The starting design is a 113-residue nanobody directed at ribosomal protein S20 from a marine sediment metagenome.

Target sequence: MARRRRTIFFPPKSPRLARAISITSPEQFRKSISRVRKLKGISSTTKKRALVLAKNRAAAQLKRKTLSTGERRQFTAITKIKIPKL

Starting nanobody: DVQLQASGGGSVQAGGSLRLSCVASQNIVRNMFMGWYRQVPGSQRERVALIFGDSTRYAGSVEGRFTISRDNAKNSIYLQMNNLKPEDSAVYYCRAESVYDYWGQGTQVTVSS

In silico complex, binder last:
């Protein structure tokens, strides 16, 4: 994929966002949205990109061959959570 | 940025035990999928153990012999490796993923017959 570099999402990594965002359950992801909204000094664009990345990683878990039924249900639920205005 | 440091590898006789440690430089271990992977030269990295929320998963080849655990206060995960076999010889890597994907440096495990 010679052109992946130009289509690669380049968000700055932020320890504050890494600490605030969890995809361990749908409940934790909803709490993550609340925590991220309250962070100061981070643009709305950066916040949105981080939450979208987290949803994409939850969606990627659905492709694992060893995923349990409960895990599949939880990740599917995360992918359906809408990210509000930040 | 977040860094992961894996340690505890070494050489051991078959039947022996080793404990691997992975320390995160930030307070993130609770919020991420944490896991151990291993790789032998010429092969792809394979997942050995995963810890995520209250769940653990193991590769079939290590189940019953390896135990992954988490200490959120120390921002660390561990891999207790018992009844080691020569086929467990590999470089072991820790991984943390959620919004971002982080890999530690490898630590060599060598199991002699």
């Amino acid at each position: 994929m010679a052109r992946r570099r130009r289509t690669i999402f380049f968000p700055p990594k932020s320890p504050r966002l890494a600490r605030a965002i969890s995809i361990t359950s749908p409940e934790q992801f909803r709490k993550s949205i609340s925590r991220v909204r309250k962070l100061k000094g981070i643009s709305s664009t950066t916040k949105k990109r981080a939450l979208v990345l987290a949803k994409n990683r939850a969606a990627a878990q659905l492709k694992r061959k060893t995923l349990s039924t409960g895990e599949r249900r939880q990740f599917t639920a995360i992918t359906k959570i809408k990210i509000p205005k930040l | 940025d977040v860094q992961l440091q894996a340690s505890g590898g070494g050489s051991v006789q078959a039947g022996g035990s080793l404990r691997l440690s992975c320390v995160a430089s930030q307070n993130i271990v609770r919020n991420m999928f944490m896991g151990w992977y291993r790789q032998v030269p010429g092969s792809q990295r394979e997942r050995v153990a995963l810890i995520f929320g209250d769940s653990t998963r193991y590769a079939g080849s290590v189940e019953g012999r390896f135990t992954i655990s988490r200490d959120n206060a120390k921002n660390s995960i561990y891999l207790q490796m018992n009844n080691l076999k020569p086929e467990d010889s590999a470089v072991y890597y820790c991984r943390a993923e959620s919004v971002y994907d982080y890999w530690g440096q490898g630590t060599q495990v060598t199991v002699s017959s």

Numbering runs sequentially along each chain, not by an antibody scheme. Every structure and outcome here comes from prediction rather than experiment.

The nanobody's CDR1 lies along target P15, A18, R19 and S22, with its F33 against I23, Q61 and F75. In CDR2, F52 shares that patch and R57 forms a salt bridge with target E71. CDR3 places V99 against target I21, A50 and L53, and Y100 and Y102 against K13. This design is the first lead.

What does S98→V in CDR3 do?

Result: The mutation is predicted to be neutral. Valine keeps the backbone hydrogen bond to target R57 and adds packing on I23. Neighbouring V99 and Y100 lose contact with target L53 and A18 respectively, which may cancel the gain.

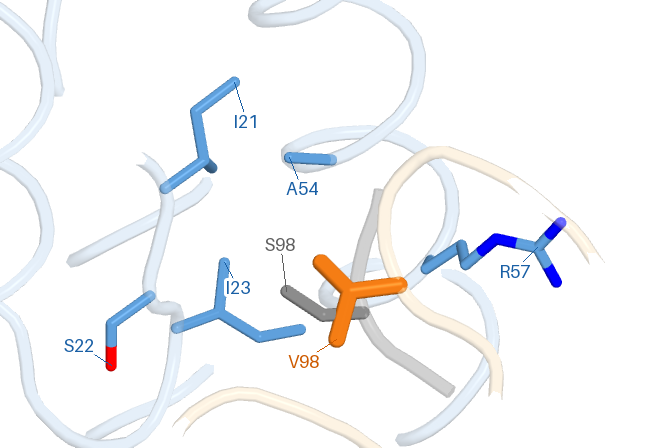
S98→V near target I23 and R57, with the old side chain gray, the new one orange and target residues blue. In every panel, a dashed line is a polar contact in that particular model; a bond that most other predictions lack is treated as absent in the text.

How does the smaller S98→A compare with the current lead?

Result: Predicted affinity is about the same. Alanine also reaches target I23 and keeps its backbone bond to R57, but binder V99 loses its own bond to that arginine. The serine hydroxyl appears dispensable.

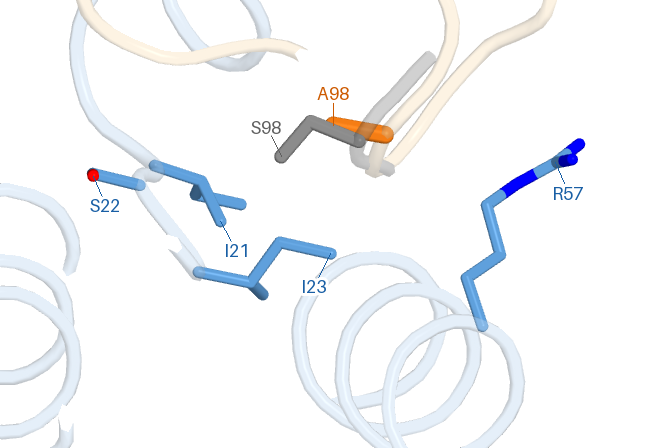
S98→A with target I21, S22, I23 and R57.

What happens with F33→V in CDR1?

Result: Predicted affinity rises, and this mutant becomes the current lead. Valine holds target I23 and Q61 but leaves F75, and two CDR3 backbone bonds to target R57 disappear. Meanwhile, binder M32, L50 and R57 gain packing on target A18, R64 and T66 respectively. Removing the ring may let the surrounding residues settle closer.

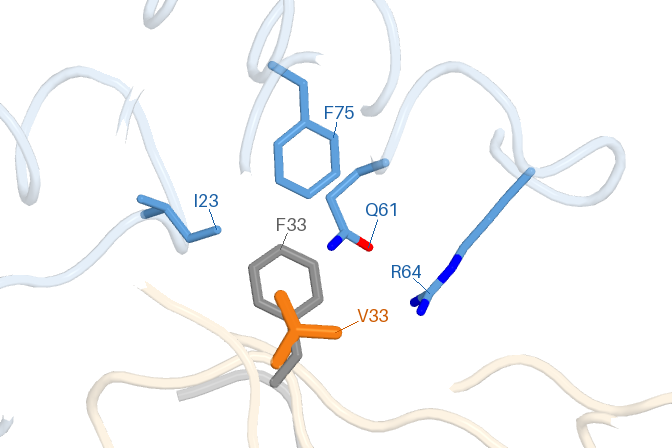
F33→V with target I23, Q61, R64 and F75.

Does D101→E in CDR3 change anything?

Result: It is expected to reduce affinity, so aspartate stays. D101 packs against target R57 and forms a salt bridge with it, whereas glutamate keeps only the backbone bond to K13. Binder E97 switches its salt bridge from target R64 to R57. The charge is unchanged, so the extra length probably spoils the pairing.

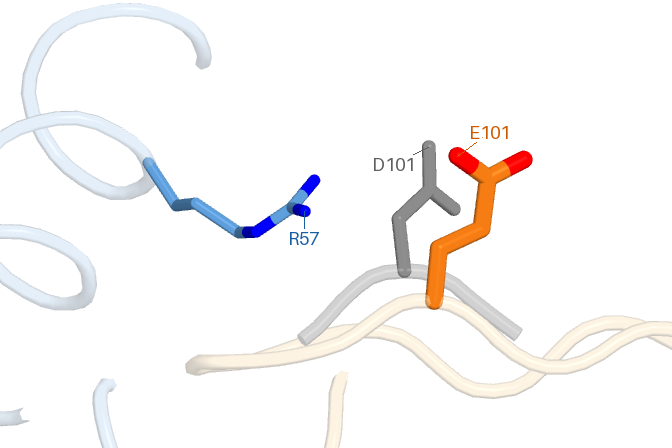
D101→E beside target R57.

What follows from R57→N in the nanobody's CDR2?

Result: The mutation is predicted to be beneficial and joins the current lead. Asparagine gives up the salt bridge with target E71, keeps the hydrogen bond to T66's backbone and adds one to its side chain. Binder S98 regains its backbone bond to target R57. Shedding a positive charge may also help against this basic target.

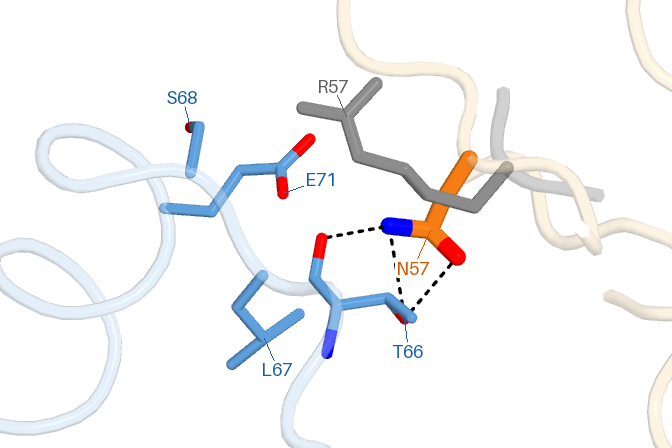
Binder R57→N with target T66, L67, S68 and E71.

How does L50→E in CDR2 fare?

Result: Predicted affinity falls sharply, and the model cannot place the mutant reliably. Leucine packs against target R64. Although glutamate could pair with arginine in principle, this spot may need a nonpolar surface for the arginine to lie on.

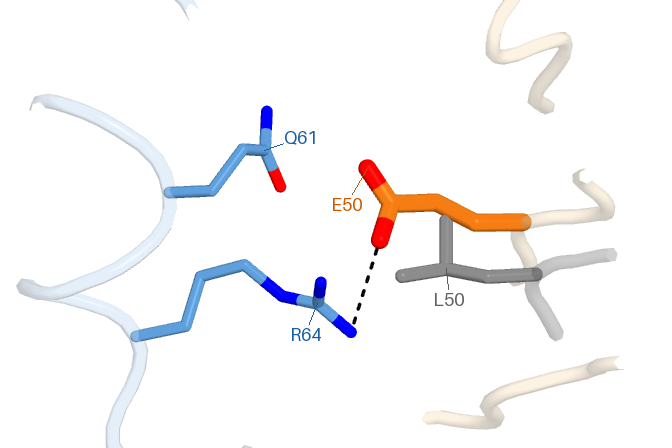
L50→E with target Q61 and R64.

And Y100→E in CDR3?

Result: This is predicted to be strongly deleterious, with no dependable binding mode. Tyrosine packs on target K13, S14 and A18 and hydrogen-bonds to the S14 backbone. Glutamate probably cannot replace that broad contact, even with a lysine nearby.

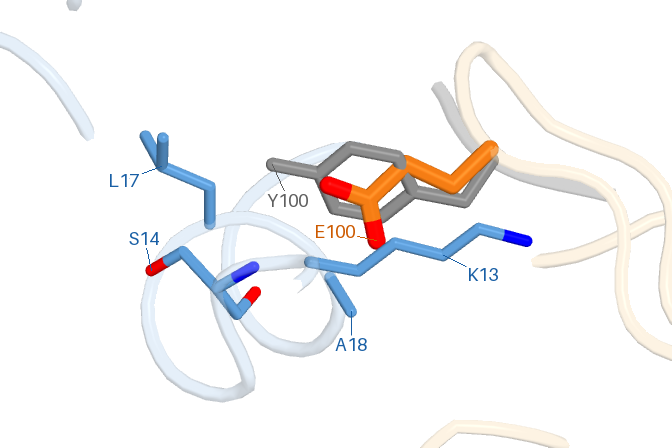
Y100→E laid onto the earlier design's pose, with target K13, S14, L17 and A18.

What is the effect of M32→F in CDR1?

Result: It is expected to enhance affinity and is carried forward. Both side chains pack on target A18, but neighbouring N31 now makes a backbone-to-backbone hydrogen bond with target I23, while V99 loses target L53. The more rigid ring may help position CDR1.

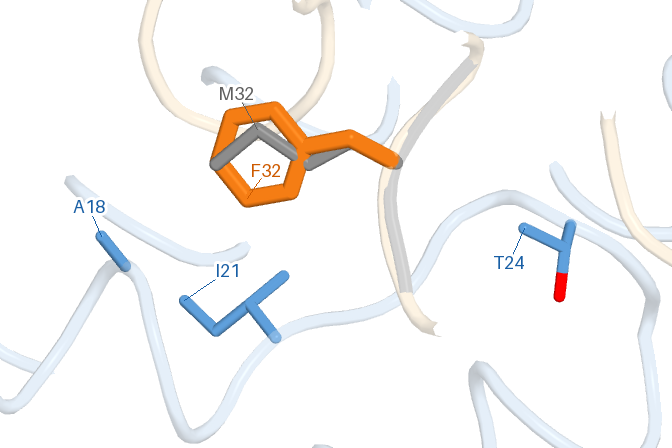
M32→F with target A18, I21 and T24.

What about Y100→D on the new lead?

Result: Predicted affinity again falls steeply, and the pose is uncertain. Aspartate is shorter than glutamate and even less able to span target K13, S14 and A18. Together, the two mutants suggest that the ring matters more here than an opposite charge.

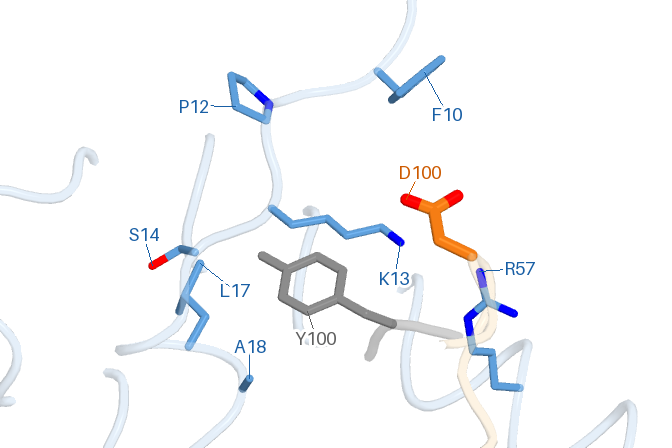
Y100→D laid onto the earlier design's pose, with target residues including K13, S14 and A18.

Returning to CDR3 position 98, what does S98→G do?

Result: Predicted affinity rises, making this mutant the current lead. Serine's hydrogen bonds to target I21 and R57 vanish, and glycine only grazes the target. However, binder V99 gains packing on target A18 and A54, and N31 gains I21 while losing a bond to S22. Glycine's small size or flexibility may let its neighbours fit better, in a way alanine and valine did not on the starting design.

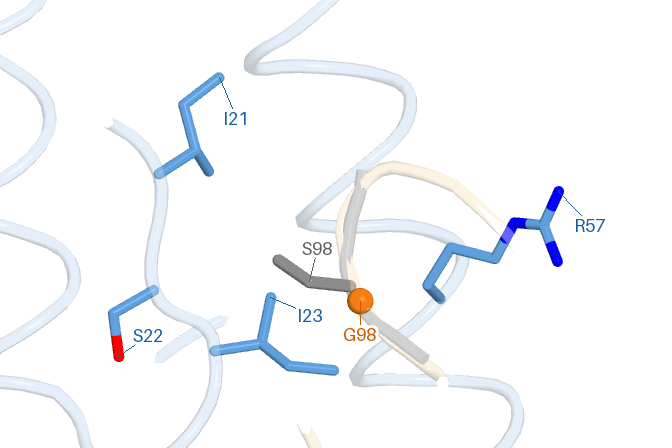
S98→G with target I21, S22, I23 and R57.

How does Y102→E, at the end of CDR3, compare?

Result: It is expected to reduce affinity greatly, and no trustworthy complex emerges. Tyrosine packs on target K13, probably with its ring along the lysine's hydrocarbon stem. A possible salt bridge seems a poor substitute, though one lost contact hardly explains so large a drop.

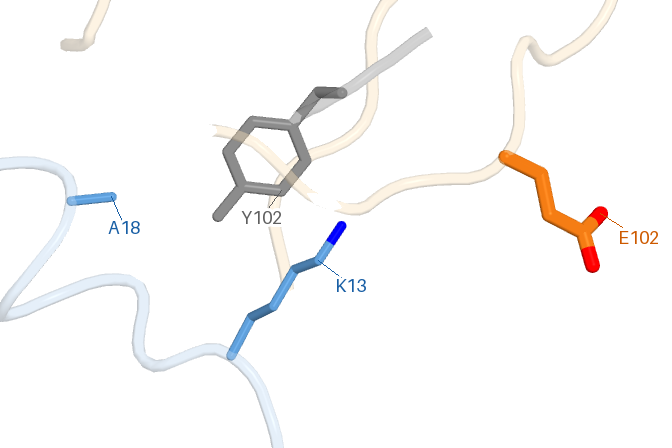
Y102→E laid onto the earlier design's pose, with target K13 and A18.

What comes of enlarging CDR3 with V99→L?

Result: Predicted affinity barely moves, so valine remains. Leucine keeps target I21, A50 and A54, exchanges A18 for L17 and L53, and adds a backbone bond to R57. In turn, binder Y100 loses target L53, and D101 loses its bond to K13. This hydrophobic patch seems to accept either size.

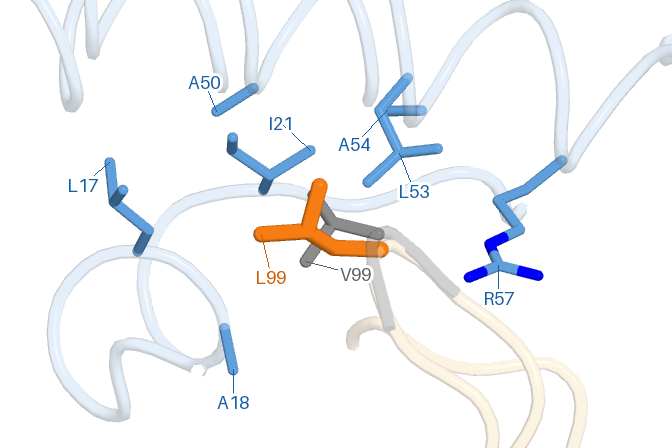
V99→L with target L17, A18, I21, A50, L53, A54 and R57.

Does T56→A in CDR2 matter?

Result: The change is predicted to be neutral and is not kept. Both residues only skim target E71, so there is little contact to lose.

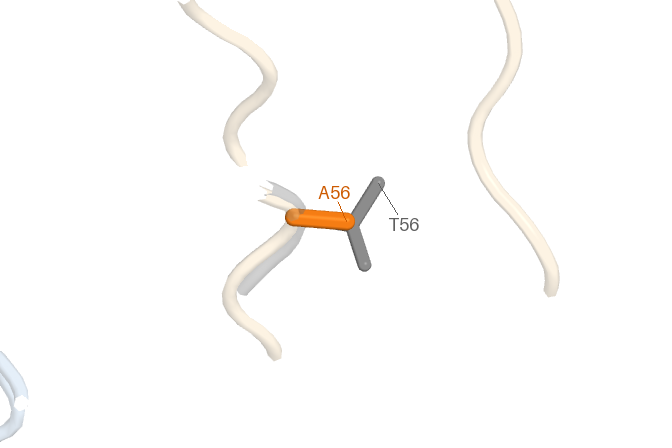
T56→A, with no target residue close enough to be drawn.

What does shortening a CDR3 acid with E97→D do?

Result: Expected affinity stays about level, and the current lead keeps glutamate. Aspartate preserves the hydrogen bond to target Q61 and moves the salt bridge from R64 to R57. With an arginine available at either reach, the two acids appear interchangeable.

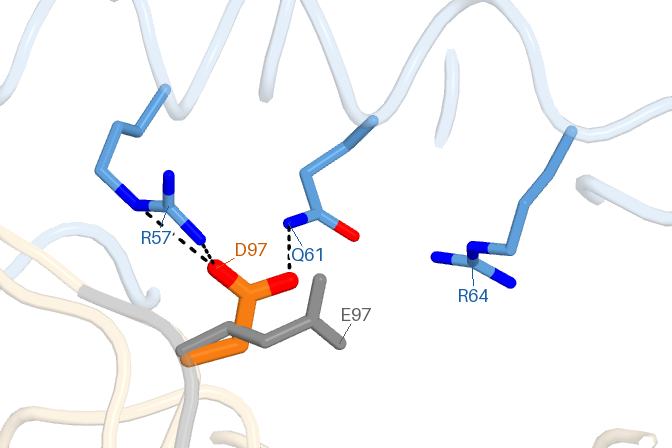
E97→D with target R57, Q61 and R64.

How does G98→Q in CDR3 fare?

Result: The mutation is predicted to be severely deleterious, leaving no credible pose. Glycine sits near target I23 and R57, where earlier designs accommodated serine, alanine and valine. Glutamine is longer than all of them and may crowd the loop away from the target.

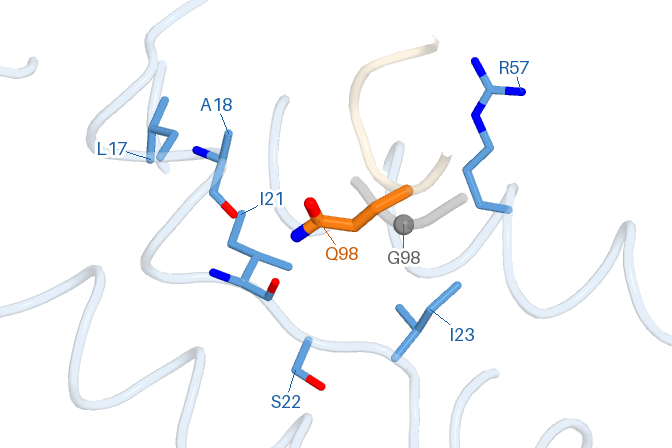
G98→Q with target residues including I21, I23 and R57.

What happens with N27→D in CDR1?

Result: Predicted affinity is essentially unchanged, and asparagine stays. Either residue only brushes target R19, so the added negative charge is probably too peripheral to help.

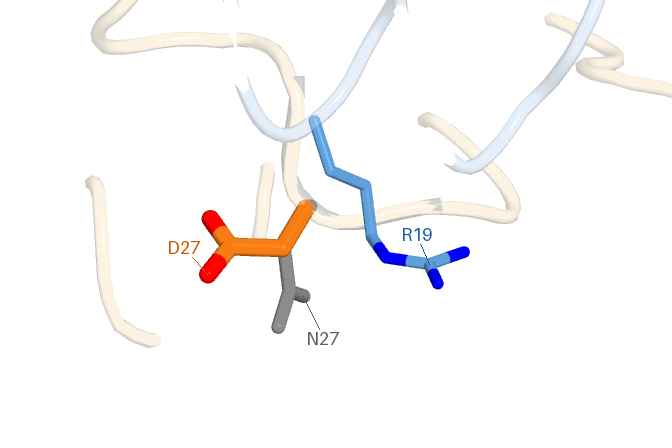
N27→D near target R19.

The best design overall is M32→F + F33→V + R57→N + S98→G. Its predicted affinity is far above that of the starting design, and its interface is modelled with confidence.

Final nanobody: DVQLQASGGGSVQAGGSLRLSCVASQNIVRNFVMGWYRQVPGSQRERVALIFGDSTNYAGSVEGRFTISRDNAKNSIYLQMNNLKPEDSAVYYCRAEGVYDYWGQGTQVTVSS

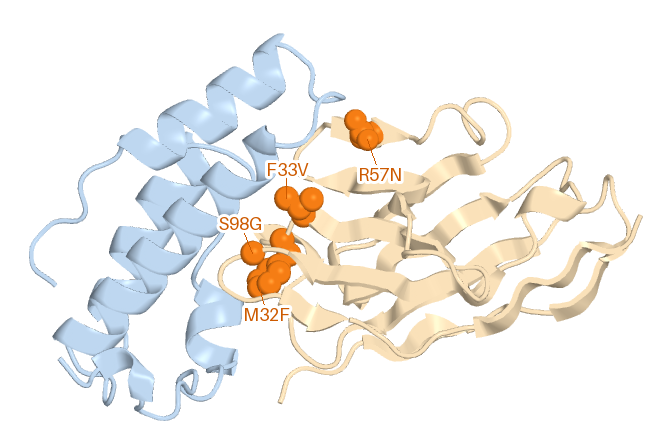
The whole final complex, with the target pale blue, the binder pale orange and side chains that differ from the start as orange spheres.

For this target, the predictions favor close nonpolar packing supported by well-placed polar contacts. CDR3 carries much of the interface: valine or leucine at 99 against target I21, A50 and A54, and tyrosines at 100 and 102 along K13. Glycine suits position 98. The short aspartate at 101 pairs with target R57, while 97 takes either acid. In CDR1, phenylalanine at 32 covers target A18, and a compact valine at 33 meets I23, Q61 and, in the final model, F75 again. In CDR2, leucine at 50 supports target R64, and asparagine at 57 bonds to T66. The mutations tried at peripheral binder positions 27 and 56 make little difference.

The predictions disfavor glutamine at 98, a longer acid at 101 and, above all, acids in place of the binder's L50, Y100 or Y102. Although the target is rich in lysine and arginine, negative charge does not appear to make up for lost packing.